Student: The target is a DUF3221 domain-containing protein from Eubacteriales.

Target sequence: MKRWLSILAVFGCIVALSGCKNENEKRQAYFNAKVLEINKEYVDVRCIEAFNSGISVDEEFSVTKDVVSAEGVPELNVDDNIRVVFNGDVMESDPLQIGTVYAIYLLDENGEVIPNN

Starting nanobody, numbered sequentially: EVQLVESGGGLVQPGGSLRLSCAASGFTFSERSMSWVRQAPGKGLEWVSYISAYGIVINYADSVKGRFTISRDNSKNTLYLQMNSLRAEDTASYYCARGPGGIGGARVWGQGTLVTVSS

A model of the two together, with the target as the first chain:
């Protein structure tokens, strides 16, 4: 299990997917979730669509609002559907933690991402 | 006005069983994940088990796997912990908690119910 996390997330402001020979390694992942509670530095969410993120549907956890994207986080309300884009790392801890969060987007009624502008 | 109230604790012999209940009010219980956390006398908090809102995700601490079963009845707003094959080291106050899993994720706590496992 590697750890150069990410690398260099150095590319912190930019998510890069190229160059990886190991197609099983995830450099970027996302999941859709419902906002349950909003706090000053984080938001509690429940996963509603996991995609291939390593997150389980129905799982509740905290997501930082201090994301890498320079555009920040949109205004969030309880019951909003959102997409969380992160580095793909999932840490089995208490509470469950995910790695670097690149961006959070609101979703429209059709589940499509609303750009942050 | 959000409340969690545990019950079902008591004195039990090693090898015995108890079932704990946690009655929830003041929020939509069926939408939130729940945990059991315990604190042995003079010790710190220890996470015991987690169950997601719809019961799809269930996890246990290694110390209780195979002996304890978490469940919930969303129609009764109640969380349960079935404790079998109890040991002296299970002696603790047991708390139900709401929020992302674990001790650090708990946002709302009950008052606790004491379980004593002793000959």
């Amino acid at each position: 299990m590697k750890r150069w996390l990410s690398i260099l997330a150095v590319f912190g402001c930019i998510v890069a997917l190229s160059g990886c020979k190991n197609e099983n390694e995830k450099r970027q992942a996302y999941f859709n979730a419902k906002v349950l509670e909003i706090n000053k530095e984080y938001v509690d969410v429940r996963c509603i669509e996991a995609f291939n993120s390593g997150i389980s549907v129905d799982e509740e956890f905290s997501v930082t609002k201090d994301v890498v994207s320079a555009e920040g986080v949109p205004e969030l309300n309880v019951d909003d559907n959102i997409r969380v884009v992160f580095n793909g790392d999932v840490m089995e801890s208490d509470p469950l933690q995910i790695g670097t969060v690149y961006a959070i987007y609101l979703l429209d009624e059709n589940g499509e991402v609303i750009p942050n502008n | 006005e959000v409340q969690l109230v545990e019950s079902g604790g008591g004195l039990v012999q090693p090898g015995g069983s108890l079932r704990l209940s946690c009655a929830a009010s003041g929020f939509t219980f069926s939408e939130r994940s729940m945990s059991w956390v315990r604190q042995a006398p003079g010790k710190g908090l220890e996470w015991v088990s987690y169950i997601s809102a719809y019961g799809i995700v269930i996890n246990y601490a290694d110390s209780v796997k195979g002996r304890f079963t978490i469940s919930r009845d969303n129609s009764k707003n109640t969380l349960y912990l079935q404790m079998n094959s109890l040991r002296a080291e299970d002696t603790a106050s047991y708390y139900c908690a709401r929020g992302p899993g674990g001790i650090g994720g708990a946002r709302v706590w009950g008052q606790g119910t004491l379980v004593t496992v002793s000959s």

All structures and outcomes here are computed, not measured.

What does Ser33→Thr/Ile103→Val do to the binder?

Tutor: Ser33 in CDR1 hydrogen-bonds to target Glu60 through backbone and side chain, while Ile103 in CDR3 grazes target Asp94. The candidate scores below the start. Val103 still grazes Asp94, but Thr33 loses the side-chain bond and binder Pro100 loses some packing. Threonine's branch may fit poorly, though either swap could be responsible.

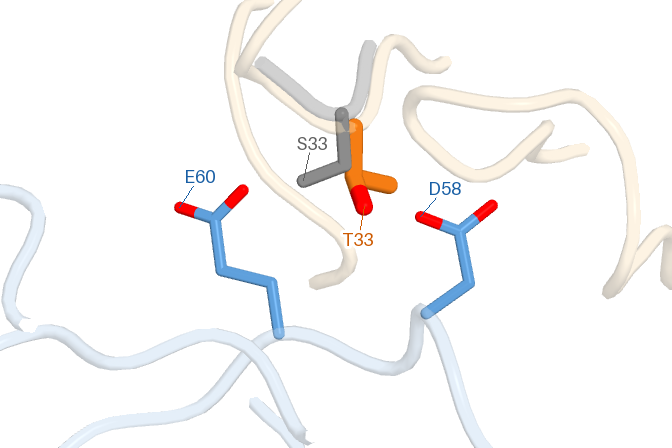
Ser33→Thr near target Asp58 and Glu60, with the old side chain gray, the new orange and target residues blue. Only one of the repeated predictions is pictured each time, with dashes for its possible hydrogen bonds; a bond that most other predictions lack is treated as absent in the text.

Student: And Tyr54→Leu/Gly104→Lys?

Tutor: Tyr54 in CDR2 packs against target Asp58 and bonds to it through the backbone; Gly104 brushes target Asp94 and Pro95. The pair is predicted to be beneficial and becomes the parent. Leu54 keeps both interactions, and Lys104 now rests on Pro95. Added packing and positive charge near an acidic surface may help.

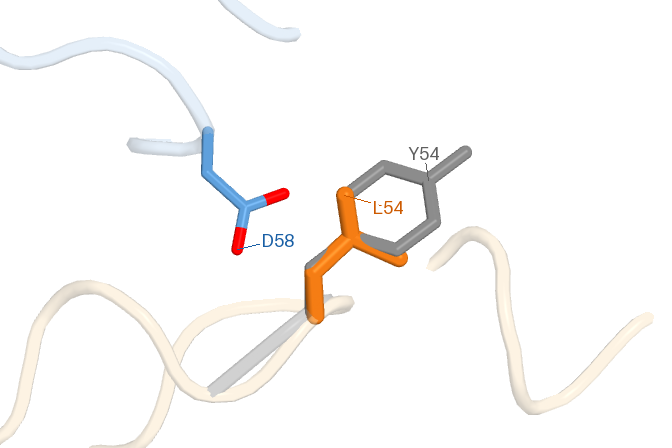
Tyr54→Leu beside target Asp58, with the old binder overlaid on the new pose.

Student: What about Leu54→Tyr/Pro100→Lys?

Tutor: Leu54 sits on target Asp58, and Pro100 against target Asp44, Glu60, Phe61 and Ser62. Predicted affinity falls. Tyr54 keeps the Asp58 contacts, while Lys100 forms a salt bridge with target Glu59 but packs only on Phe61. One charge pair may not replace proline's broad fit.

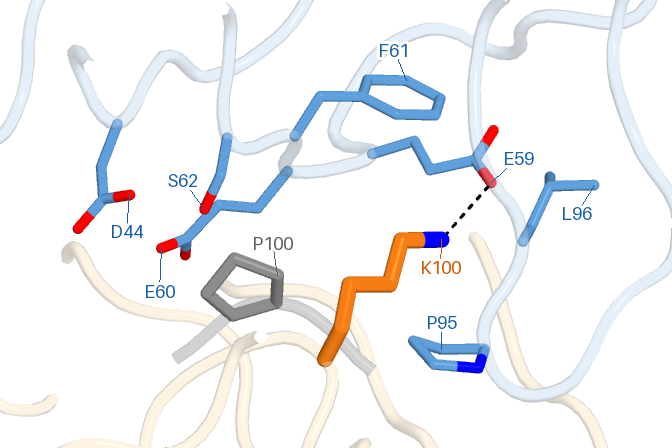
Pro100→Lys among target Asp44, Glu59, Glu60, Phe61 and Ser62.

Student: How does Ile56→Glu/Lys104→Pro fare?

Tutor: Ile56 leans on target Asp58, and Lys104 on target Pro95. The candidate is predicted to destabilize the complex greatly. Glu56 gains a backbone bond but puts negative charge beside Asp58, and Pro104 has no lasting contact. Repulsion and lost packing probably combine.

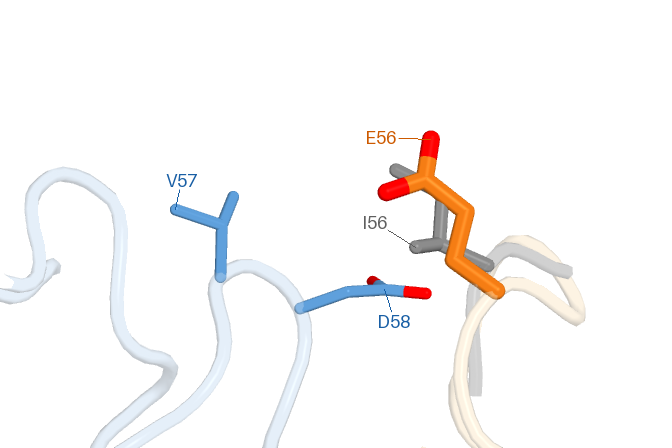
Ile56→Glu near target Val57 and Asp58.

Student: What happens with Arg98→Asn?

Tutor: Arg98 in CDR3 forms a salt bridge with target Glu37. The swap is predicted to be neutral, and the parent stays. Asn98 makes no stable contact, so that bridge seems dispensable.

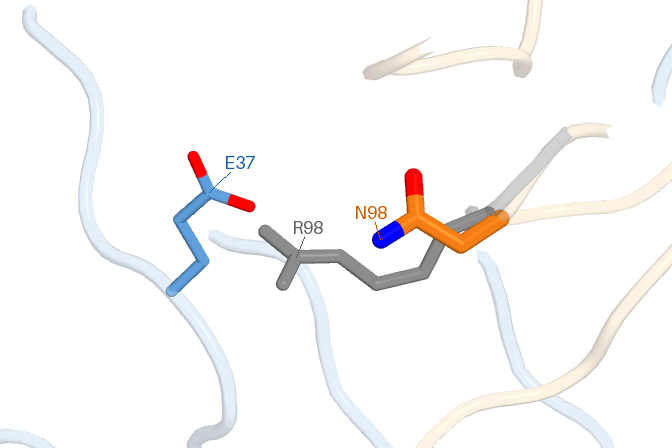
Arg98→Asn near target Glu37.

Student: And Arg98→Lys?

Tutor: Starting from that same bridge, predicted affinity falls sharply. Lys98 still pairs with Glu37, so its own contact does not explain this. Elsewhere, binder Ala53 and Gly55 lose backbone bonds to target Asp58, and binder Arg107 stops packing on target Tyr42, suggesting an indirect effect.

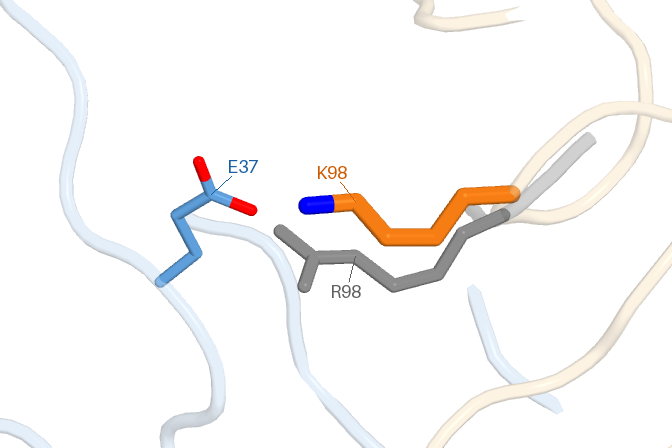
Arg98→Lys near target Glu37.

Student: What of Asn59→Ile/Arg107→Ser?

Tutor: Binder Asn59 has no consistent contact, whereas Arg107 packs on target Tyr42, pairs with Asp44 and hydrogen-bonds to Ser62. This scores far below the parent. Ile59 only skims target Leu96, and Ser107 target Glu37. Losing arginine's reach and charge is the likelier cause.

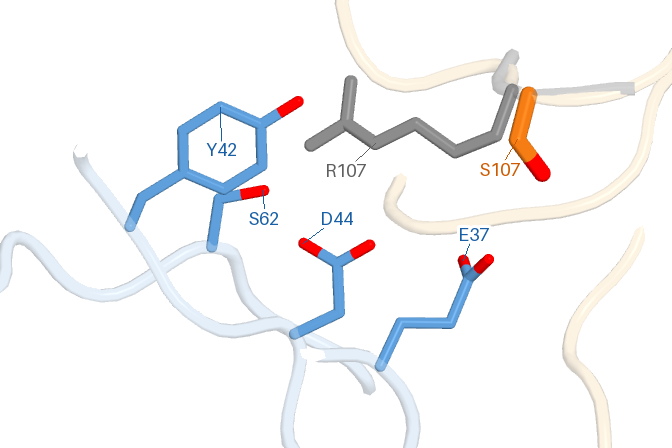
Arg107→Ser near target Glu37, Tyr42, Asp44 and Ser62.

Student: How about Gly101→Phe?

Tutor: Gly101 in CDR3 lightly touches target Glu60 and Pro95. The swap is predicted to be deleterious. The ring finds no steady partner, and binder Tyr50 loses its bond to Glu60's backbone. Bulk without a partner may simply disturb the loop.

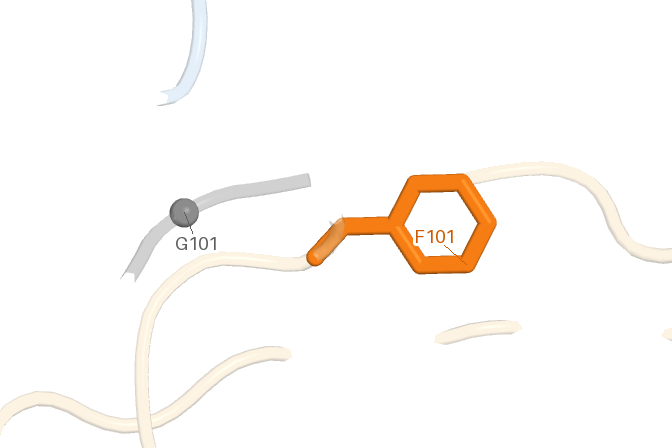
Gly101→Phe, with the old binder overlaid on the new pose and no target residue close enough to draw.

Student: And Ser52→His/Ile103→Tyr?

Tutor: Ser52 in CDR2 hydrogen-bonds to target Asp58 and nestles against it; Ile103's backbone bonds to target Asp94. The pair is predicted to be strongly deleterious. The pose shifts, with His52 hardly reaching Asp58 and Tyr103 lying on target Tyr42, Ser62 and Thr64. The larger side chains may not fit the original arrangement.

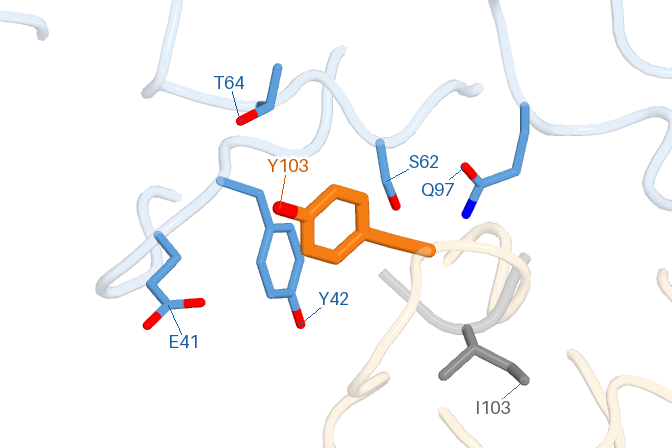
Ile103→Tyr near target Tyr42, Ser62 and Thr64, with the old binder overlaid on the new pose.

Student: What does Ser33→Gly/Gly105→Ser give?

Tutor: Ser33 bonds to and packs against target Glu60, while Gly105 brushes target Pro95. Predicted affinity drops steeply. Ser105 still brushes Pro95, but Gly33 retains only the backbone bond. Lost packing may matter, as may reduced flexibility at 105.

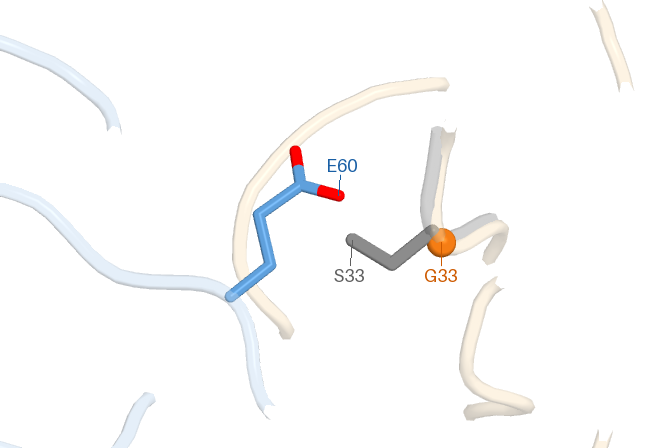
Ser33→Gly beside target Glu60.

Student: What about Ser52→Pro?

Tutor: Ser52 offers its hydroxyl to target Asp58. The candidate scores below the parent. Proline keeps the packing but cannot donate a hydrogen bond, a loss that new backbone bonds elsewhere apparently fail to offset.

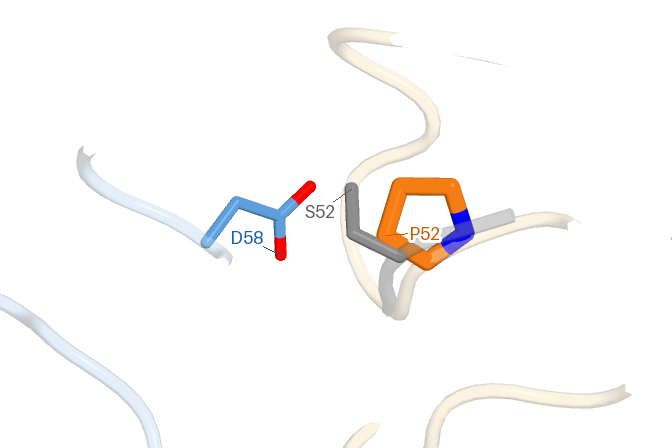
Ser52→Pro beside target Asp58.

Student: And Arg32→His/Gly102→Lys?

Tutor: Arg32 in CDR1 lies on target Leu36 and bridges to Glu37 and Glu60; Gly102 grazes target Asp94. This scores far below the parent. No reliable pose emerges, so the new contacts are unknown. Shorter, mostly uncharged histidine would plausibly lose both bridges, but Lys102 could also contribute.

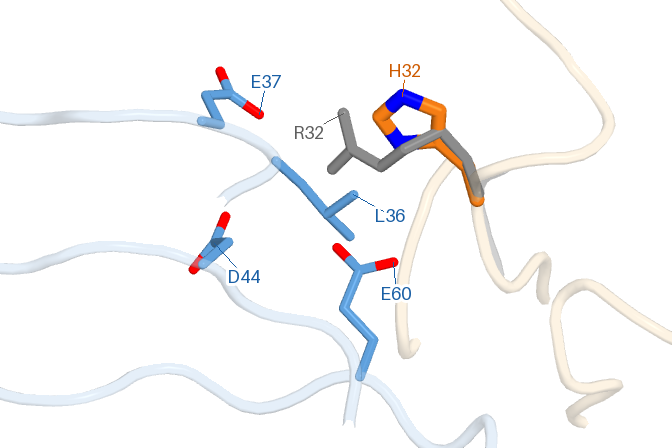
Arg32→His overlaid on the parent's pose, near target Leu36, Glu37, Asp44 and Glu60.

Student: How does Leu54→Lys/Pro100→Asn do?

Tutor: Leu54 contacts target Asp58, and Pro100 the patch around target Phe61. The pair is predicted to destabilize the complex. The pose moves, Asn100 makes only glancing contacts, and Lys54 holds Asp58 but approaches target Arg46. Looser packing and repulsion could both count.

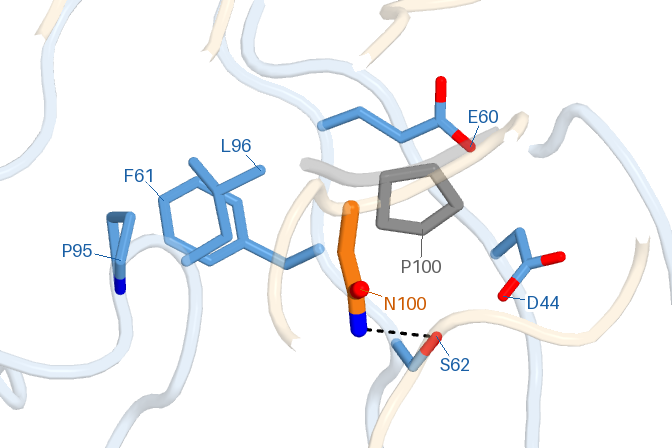
Pro100→Asn near target Asp44, Glu60, Phe61 and Ser62.

Student: What happens with Ser33→Ala?

Tutor: Ser33 has its two kinds of hydrogen bond to target Glu60, plus packing. Predicted affinity rises, making this the parent. Ala33 keeps the backbone bond and the packing, so the hydroxyl appears unnecessary. A methyl group may fill the space without the cost of burying a polar group.

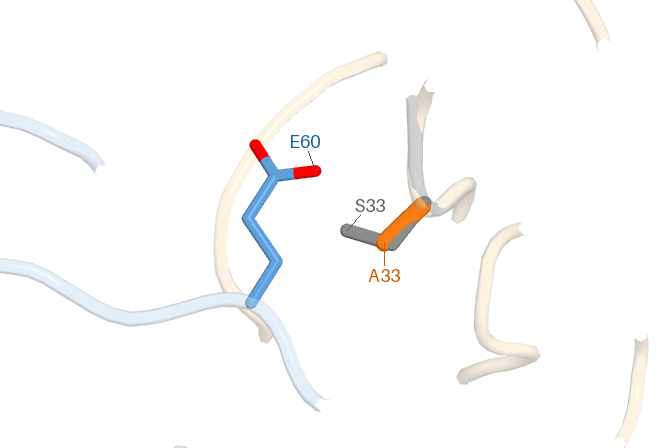
Ser33→Ala beside target Glu60.

Student: And Ile56→His/Gly101→Arg?

Tutor: Ile56 rests on target Asp58, and Gly101 skims target Glu60 and Pro95. The candidate is predicted to stabilize the complex and is carried forward. His56 adds a backbone bond to Asp58. Arg101 forms a salt bridge with target Glu92, packs on Leu96 and bonds to it backbone to backbone, while binder Ile103 and Lys104 gain backbone bonds to target Asp94. Unlike phenylalanine, arginine finds a charged partner, which may secure CDR3, though His56 could share the credit.

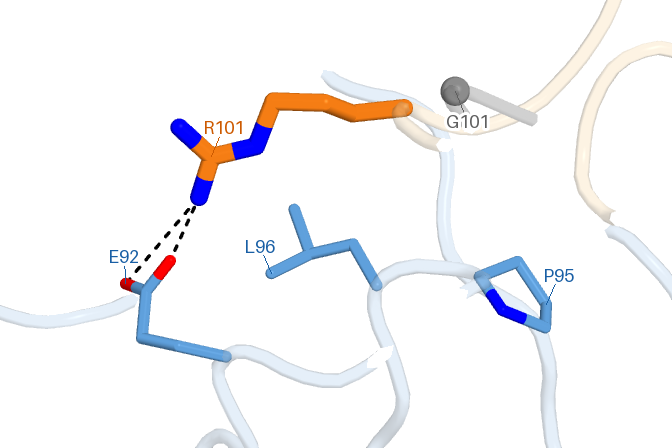
Gly101→Arg near target Glu92, Pro95 and Leu96.

Student: What of Leu54→Ile/Gly55→Leu?

Tutor: Both old residues bond to target Asp58 through their backbones, and Leu54 also packs there. The pair is predicted to be deleterious. Those contacts survive and Leu55 adds packing on target Val57 and Asp58, but binder His56 loses its backbone bond and binder Ala53 its contact with target Arg46. The turn may prefer glycine's flexibility.

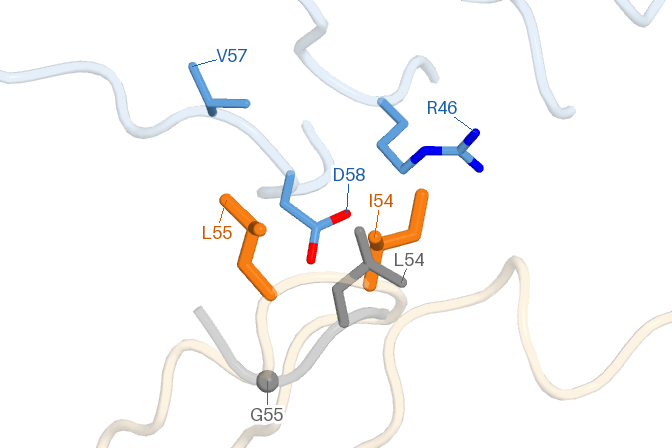
Leu54→Ile/Gly55→Leu near target Arg46, Val57 and Asp58.

Student: And Ala33→Val/Leu54→Arg?

Tutor: Ala33 sits against target Glu60, and Leu54 against target Asp58. Predicted affinity falls a long way. Both positions keep their contacts, but Arg54 nears target Arg46, and binder Ala53 and His56 lose the same contacts as in the previous candidate. Repulsion is plausible, as is crowding by valine, which is branched like threonine.

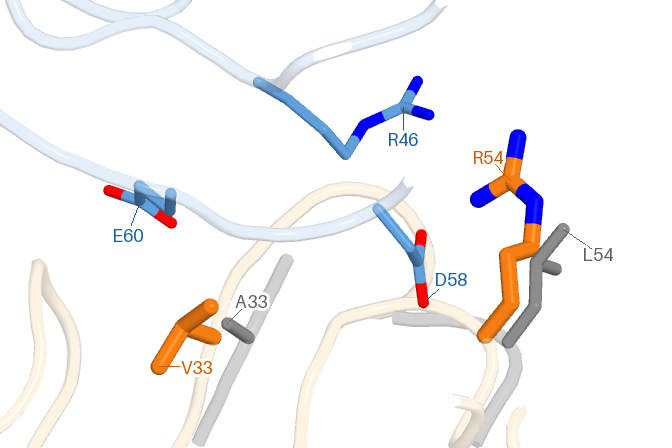
Ala33→Val/Leu54→Arg near target Arg46, Asp58 and Glu60.

Student: Which design is best overall?

Tutor: The one carrying Ser33→Ala/Tyr54→Leu/Ile56→His/Gly101→Arg/Gly104→Lys, which scores far above the start and has a confidently predicted interface.

Its sequence: EVQLVESGGGLVQPGGSLRLSCAASGFTFSERAMSWVRQAPGKGLEWVSYISALGHVINYADSVKGRFTISRDNSKNTLYLQMNSLRAEDTASYYCARGPRGIKGARVWGQGTLVTVSS

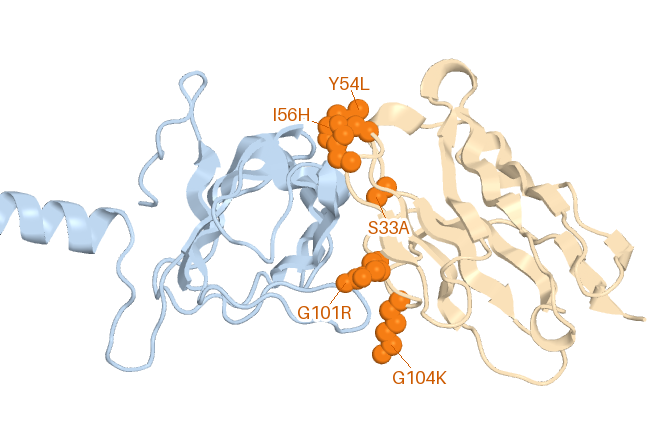
The final complex, with the target pale blue, the binder pale orange and changed side chains as orange spheres.

Student: So what does this target want from a binder?

Tutor: The predictions favor positive side chains that reach particular acids: binder Arg32 to target Glu37 and Glu60, Arg107 to Asp44, and Arg101 to Glu92. They favor a CDR2 that surrounds target Asp58 with backbone bonds and the hydroxyl of binder Ser52, with Leu54, Gly55 and His56 in the turn. For packing, they favor small, unbranched Ala33 against target Glu60, Pro100 against Phe61, and Lys104 along the Asp94 loop.

They disfavor an acid at binder position 56, positive charge at 54 near target Arg46, branching or glycine at 33, and phenylalanine at 101. Lysine at 98 also scores poorly despite keeping its salt bridge. Many of these preferences come from paired swaps, so the single-swap evidence at 33, 52, 98 and 101 is the clearest.